# Substitutions in a minibinder directed at a Prevotellaceae sigma subunit

The target is RNA polymerase subunit sigma from Prevotellaceae.

Target sequence: MDKLSRQLSNYLRLISQSRLLFSESDKANIDILLTMLGEIDKDIIASFYGILDYRHMPLSALADKYHVTTTVIQNIIHKDLHKLSITPEWQMLYERLSPMVKKRLINDET

Starting minibinder sequence: NKSEEEKEEEEKLLKSLINIFEIFEEGFQEIIKSGEVTEESFELLSEIEQVLKRIEEELKERGGFSEELEIVLKKIKNLLKKAKKFIQ

Computed backbone of the complex, before any changes:
């Protein structure tokens, strides 16, 4: 994954892992962003990360749900993250994040 | 007598609060290192206070926290006290 896609992925993980850190406005902004993908892609992203009241689903469960391989689901996720990461909507949201949160998104060591 | 679902939810909440505390502690240590009181310092205070409010609302809905959750909540409250003293 490229750097911008990884920053968005890290933000979605942080929302999932630390839900009380984020306001309802923060969640609404992500809801709007994911809606740009369309219903199926939004379901895949929101379920994979377990955000916006979606139950977490691993790659295998999503693959079964949509009758594809886990590799296909993973590729869809990577494509969707990239598509969103280059939008003005994400970049405006990112710039408003606190320095503390931005630090968490940049420090993505594998 | 708690169900397995309630135990899992409490474990997720505990992990979430620990992660939040670590995020805030790192932010505070960066402010101490700089030695300067800046707009970022006041933003950290505001975020800690907002998070504590959301935690208190969760506490009311659940009718209380486990001992482990109360310990982490106290750690976050103590961090707020430290941050307020540093900024004053």
């Amino acid at each position: 994954m490229d750097k911008l896609s990884r920053q968005l992925s890290n933000y979605l993980r942080l929302i999932s892992q630390s839900r009380l850190l984020f306001s309802e406005s923060d969640k609404a902004n992500i809801d709007i962003l994911l809606t740009m993908l369309g219903e199926i892609d939004k379901d895949i992203i929101a379920s994979f990360y377990g955000i916006l009241d979606y139950r977490h689903m691993p790659l295998s469960a999503l693959a079964d749900k949509y009758h594809v391989t886990t590799t296909v689901i993973q590729n869809i996720i990577h494509k969707d993250l990239h598509k969103l990461s280059i939008t003005p909507e994400w970049q405006m949201l990112y710039e408003r994040l606190s320095p503390m949160v931005k630090k968490r998104l940049i420090n993505d060591e594998t | 007598n708690k169900s397995e679902e309630e135990k899992e939810e409490e474990e997720k909440l505990l992990k979430s609060l620990i992660n939040i505390f670590e995020i805030f502690e790192e932010g505070f240590q960066e402010i101490i290192k700089s030695g300067e009181v800046t707009e970022e310092s006041f933003e950290l205070l505001s975020e800690i206070e907002q998070v504590l409010k959301r935690i208190e609302e969760e506490l009311k809905e659940r009718g209380g926290f486990s001992e482990e959750l109360e310990i982490v909540l106290k750690k976050i409250k103590n961090l707020l006290k430290k941050a307020k003293k540093f900024i004053q």

All structures and binding outcomes described here come from computation, and none has been measured experimentally.

## The edge facing target P99, M100 and K103

The first mutant, E30D, shortens a glutamate on binder helix 1 that rests against target K103 and forms a salt bridge with it. In the prediction, it looks like neither a better nor a worse binder than the start, which remains the working design. D30 keeps the salt bridge but loses the packing, while binder L44 and E47 settle against target M100. The charge probably matters more here than the length of the side chain.

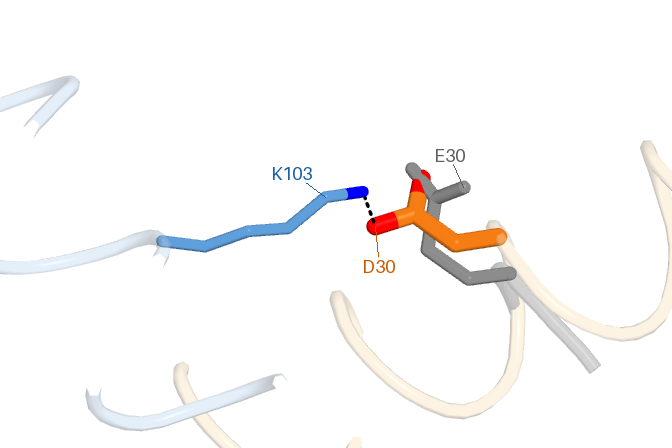
E30D beside target K103, with the old side chain in gray, the new one in orange and the target in blue. These views use one predicted model apiece and draw its polar contacts as dashes; the description keeps to bonds found in a majority of the models.

L44I alters a helix 2 leucine that only grazes target M100. The substitution is predicted to leave affinity essentially unchanged and is not kept. I44 lies against target P99 and M100, and binder E47 also meets M100, but added nonpolar contact at this spot seems to be worth little.

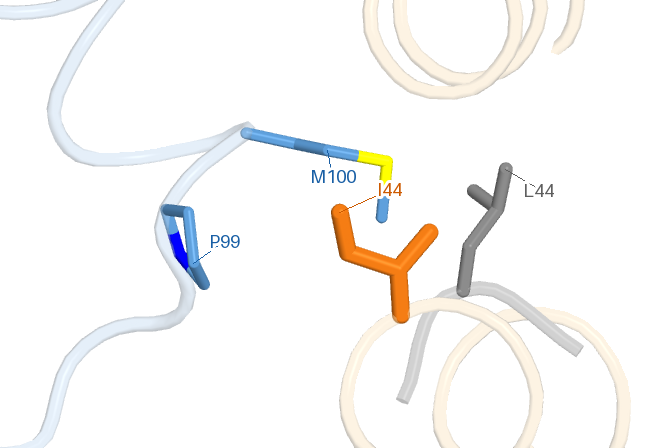
L44I with target P99 and M100.

## The target segment from Q17 to F22 and its flanks

S16Q+E30D combines the shorter acid opposite target K103 with replacement of a helix 1 serine that hydrogen-bonds to the backbone of target Q17. If both are introduced, the computed verdict is improvement, and this mutant becomes the working design. Q16 hydrogen-bonds to the backbone of target R19 and L20 and lies along S18 and L20. D30 retains its salt bridge, and binder L44 meets target M100. Since E30D alone is neutral, the gain probably comes from glutamine, which is long enough to combine packing with backbone hydrogen bonds.

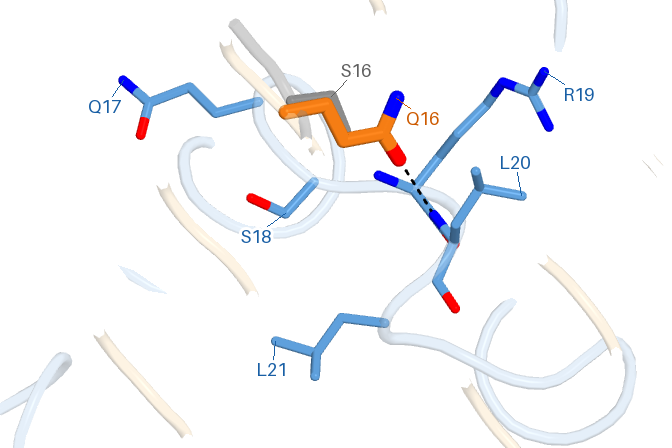
S16Q with target residues Q17 through L21.

L13H+E22Q changes two helix 1 residues in marginal contact, L13 with target L20 and E22 with target R104. The binder with this pair is predicted to underperform the working design and is set aside. H13 now brushes target R19, Q22 stays at the fringe of target R104, and binder R54 loses a hydrogen bond to the backbone of target F22. Removing an acid near an arginine may weaken their attraction, but the effects of the two substitutions cannot be separated.

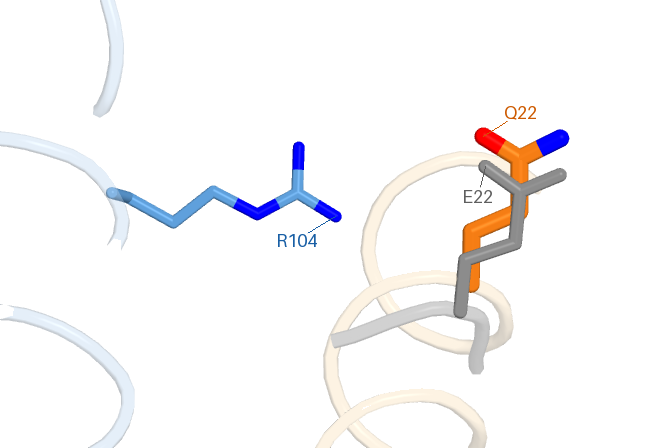
E22Q with target R104.

On helix 2, V51A+E58R trims a valine that sits against target L21 and reverses the charge of a glutamate that pairs with target R19 and touches L20. For this mutant, predicted binding gets much worse. No reliable arrangement of the complex emerges, so new contacts cannot be described. A gap beside target L21 and repulsion from R19 are both plausible causes, alone or together.

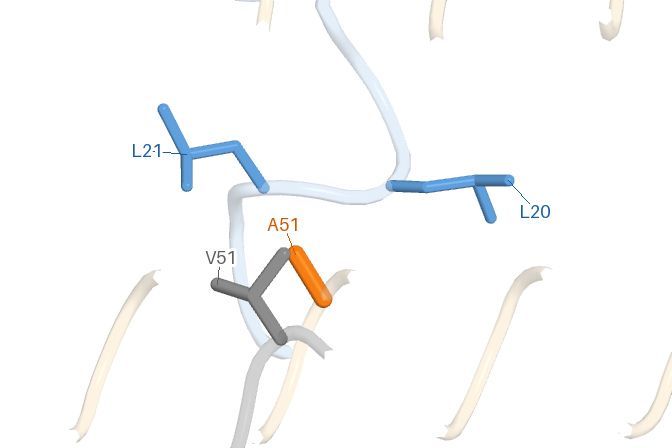
V51A with target L20 and L21.

L13G removes the side chain that skims target L20. The computed reading is that affinity probably does not differ, and the working design keeps its leucine. G13 has no persistent contact with the target, and binder E58 no longer rests on target L20. The leucine evidently contributes little, since even glycine, usually unfavorable in a helix, is tolerated.

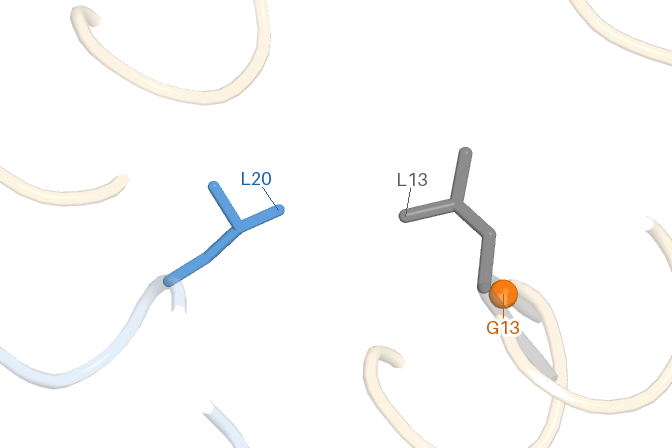
L13G with target L20.

Q16T+F24L replaces the glutamine that engages target S18, R19 and L20, along with a helix 1 phenylalanine that spans target L21 and M100. As modelled, this mutant looks like a worse binder than the working design. T16 keeps only the packing against target S18, and L24 reaches only target M100. Binder N19 moves its hydrogen bond from target S18 to the Q17 backbone, and binder I23 gains contact with target L21. Both new side chains are smaller, and either loss of reach could explain the decline.

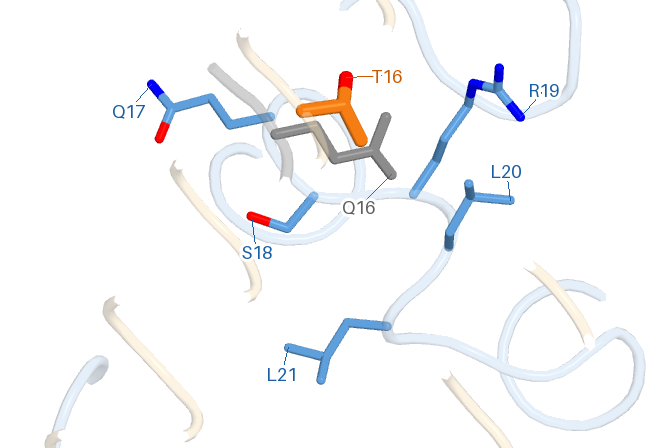
Q16T with target residues Q17 through L21.

I20N puts a polar amide in place of a helix 1 isoleucine nestled among target S18, L20 and L21. The substitution severely compromises predicted affinity, and the binder can no longer be placed with confidence. Because it is the only change, the loss can be assigned to position 20. The target leucines probably need a nonpolar partner, whereas asparagine would shed water there with little hydrogen bonding in return.

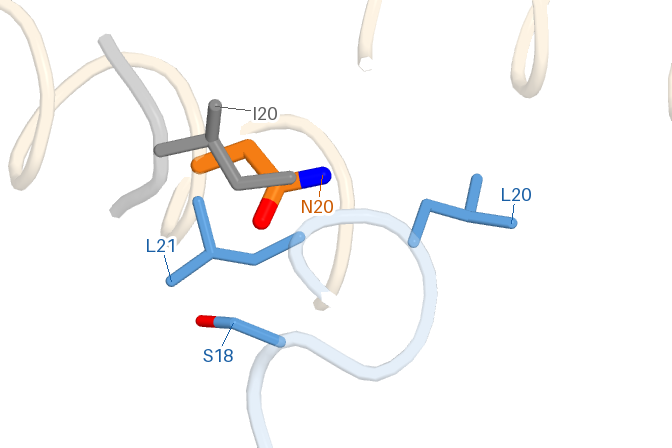
I20N with target S18, L20 and L21.

Q16N shortens by one methylene the glutamine that lies on target S18 and L20 and bonds to the R19 and L20 backbone. With this change, the expected verdict is impaired binding. N16 preserves those hydrogen bonds and adds one to the backbone of target Q17, but stops packing against L20. Binder N19 again switches from target S18 to Q17, binder E26 loses a salt bridge to target K103, and binder R54 releases the backbone of target F22. The shorter amide may reach the backbone only by shifting the surrounding interface.

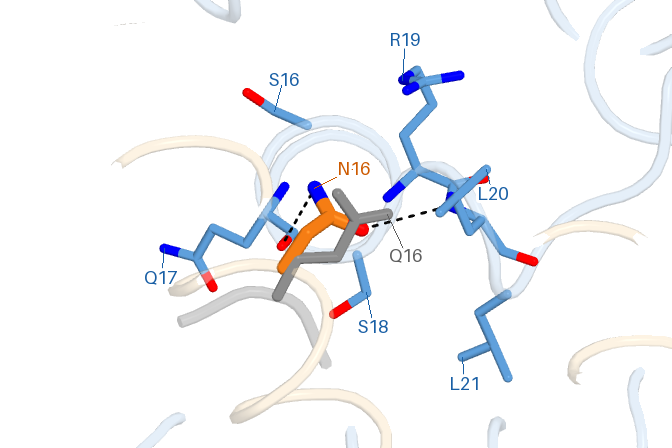
Binder substitution Q16N with the target's own residues S16 through L21.

R54Y+E58A alters two charged residues on helix 2. R54 hydrogen-bonds to the backbone of target L20, L21 and F22 and leans on F22, while E58 pairs with target R19 and touches L20. The resulting binder is predicted to fall far short of the working design, and its placement is uncertain. Tyrosine cannot reproduce arginine's array of hydrogen-bond donors and alanine cannot form a salt bridge, so either could be responsible.

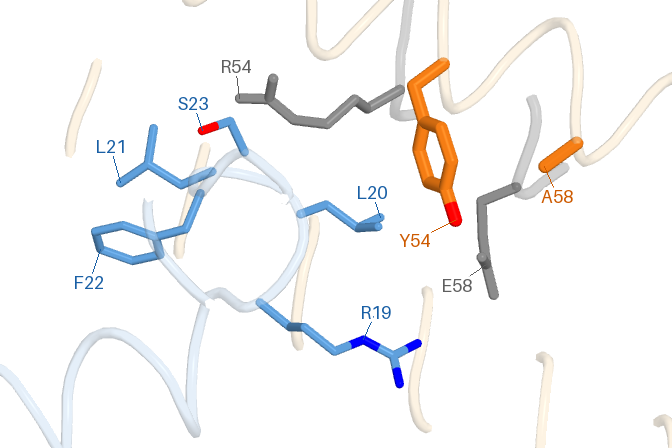
R54Y+E58A with target residues R19 through S23.

I23F+R54A enlarges a helix 1 isoleucine that rests against target R104 and removes the arginine that holds the target backbone from L20 to F22. Here, computed binding gets much worse, leaving no dependable structure to inspect. Loss of the backbone hydrogen bonds is a reasonable explanation, although crowding by the new aromatic ring cannot be excluded.

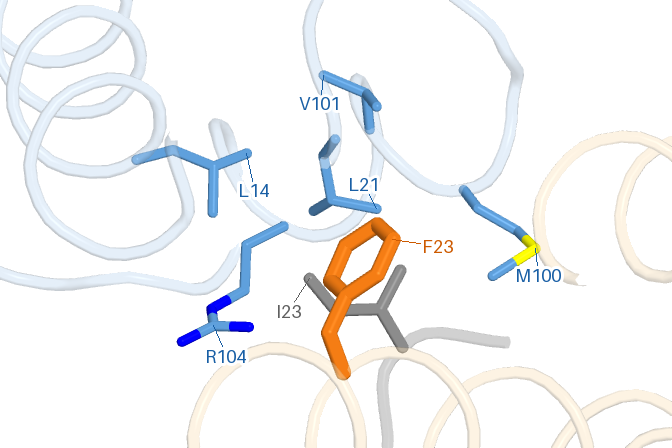
I23F with target L14, L21, M100, V101 and R104.

I20M+R54V replaces the same arginine together with the isoleucine that contacts target S18, L20 and L21. The prediction points to a probable large loss of affinity, again without a well-defined complex. Methionine is nonpolar but differs from isoleucine in shape, and the valine side chain cannot donate hydrogen bonds. Every mutant lacking R54 fares very poorly, which suggests that it matters, though each carries a second substitution.

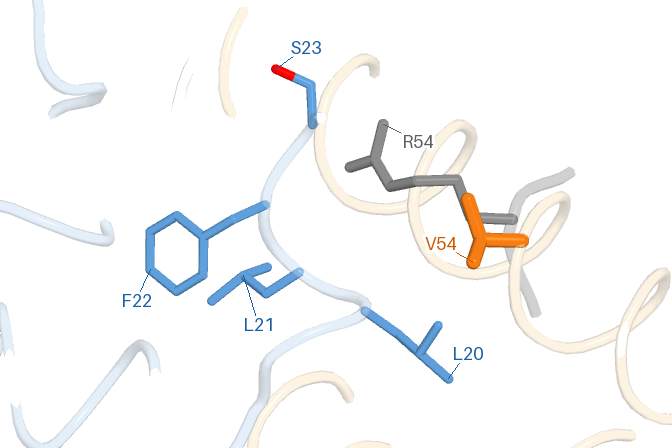
R54V with target residues L20 through S23, shown with the mutant laid onto the earlier design's pose.

## Helix 2 near target S98

E43W introduces a large aromatic ring where a glutamate makes only glancing contact with target P99. In the model, this mutant looks no better and no worse than the working design, and it is not carried forward. W43 spreads over target L97, S98 and P99. As with L44I, covering more of this part of the target seems to bring no net benefit.

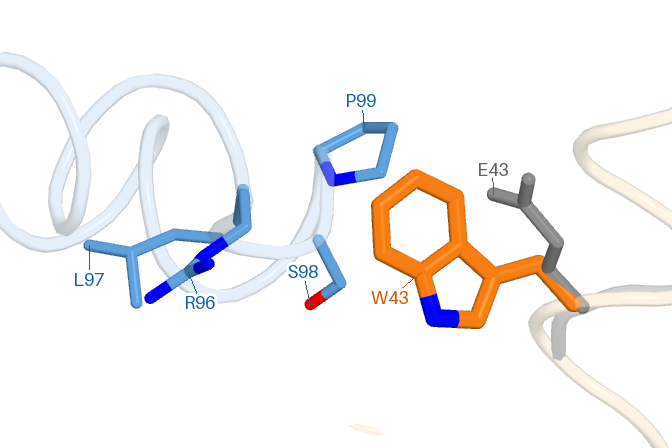
E43W with target R96, L97, S98 and P99.

One helical turn along, E47H replaces a glutamate that hydrogen-bonds to target S98. The substitution boosts predicted affinity and joins S16Q+E30D in the working design. H47 takes a different partner, hydrogen-bonding to the backbone of target L21 and packing against that residue. The imidazole ring offers both a hydrogen-bond donor and a flat surface, a combination that probably suits this segment much as glutamine does at binder position 16.

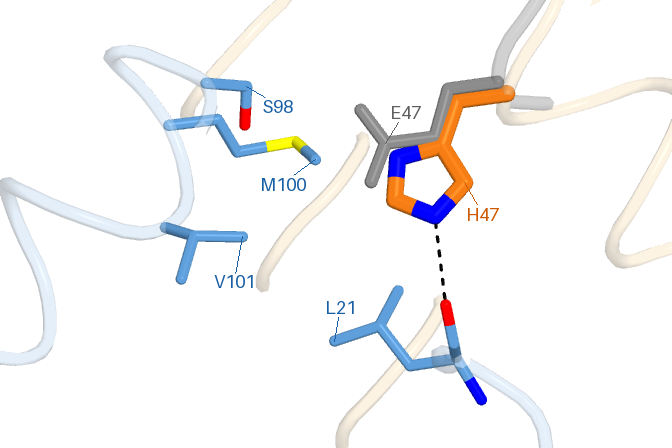
E47H with target L21, S98, M100 and V101.

## Contacts with target R19 and L20

E58W exchanges the glutamate that forms a salt bridge with target R19 and touches L20 for tryptophan. If it is introduced, the predicted result is weaker binding, so E58 stays. W58 finds no lasting contact with the target. Binder R62 is no longer close to the like charge of target R19, but that relief apparently does not make up for the lost salt bridge and packing.

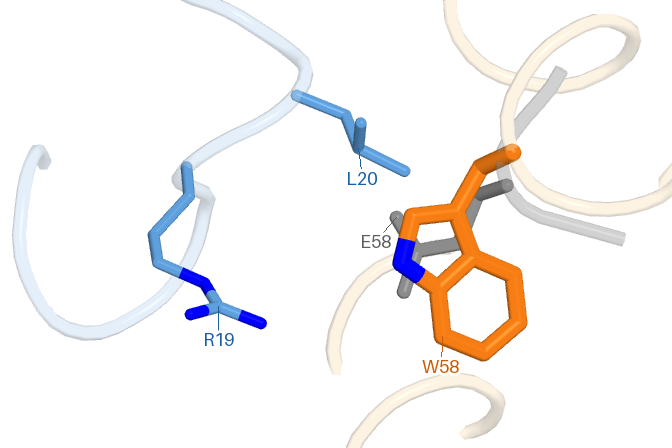
E58W with target R19 and L20.

Q16L places a purely nonpolar side chain where glutamine lies against target S18 and L20 and bonds to the R19 and L20 backbone. This binder is expected to underperform the working design by a wide margin, and no trustworthy binding geometry is found. Leucine has no amide with which to engage the backbone. Taken with Q16N, the result suggests that position 16 needs both the polar tip and the length of glutamine.

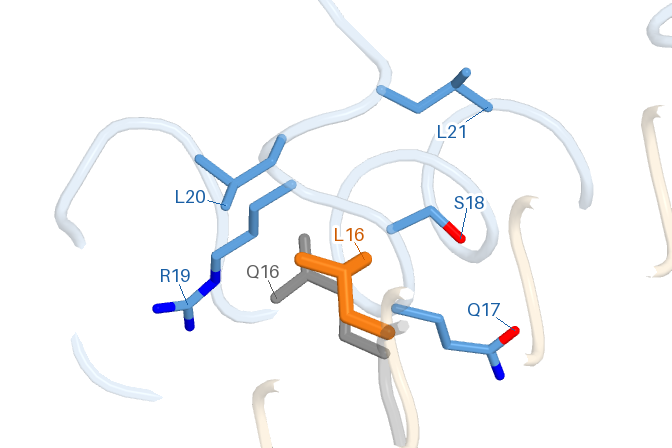
Q16L with target residues Q17 through L21.

## The interface as a whole

The best design is S16Q+E30D+E47H, which has a confidently modelled interface and is predicted to bind far better than the start.

Its sequence is: NKSEEEKEEEEKLLKQLINIFEIFEEGFQDIIKSGEVTEESFELLSHIEQVLKRIEEELKERGGFSEELEIVLKKIKNLLKKAKKFIQ

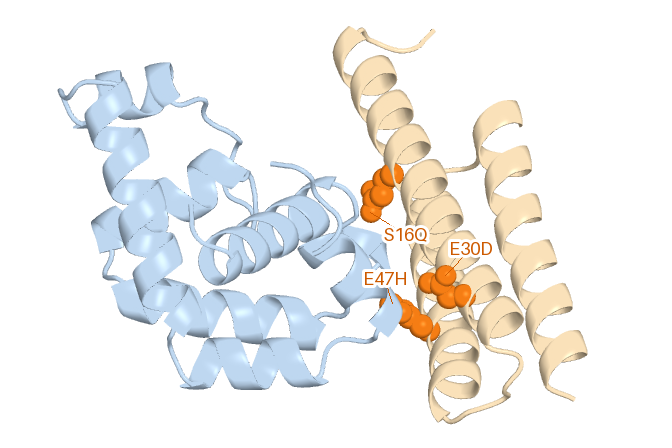
The final complex, with the target in pale blue, the binder in pale orange and the side chains that differ from the start as orange spheres.

The predictions favor a binder that engages target S18 through F22 by combining backbone hydrogen bonds with packing against L20 and L21. Glutamine at binder position 16 and histidine at 47 each do both. Alongside them, the predictions favor a nonpolar isoleucine at 20 and an acid at 58, opposite target R19. Arginine at 54 as a donor to the backbone, and the nonpolar F24 and V51 against target L21, also appear worth keeping, though the evidence for them comes only from paired substitutions.

The periphery is more permissive. Either acid serves at binder position 30 opposite target K103, the side chain at 13 appears dispensable, and extra packing from 43 or 44 near target P99 brings no predicted gain. The changes to avoid are a shorter or nonpolar residue at 16, a polar residue at 20, aromatic bulk in place of the acid at 58 and, probably, removal of the arginine at 54.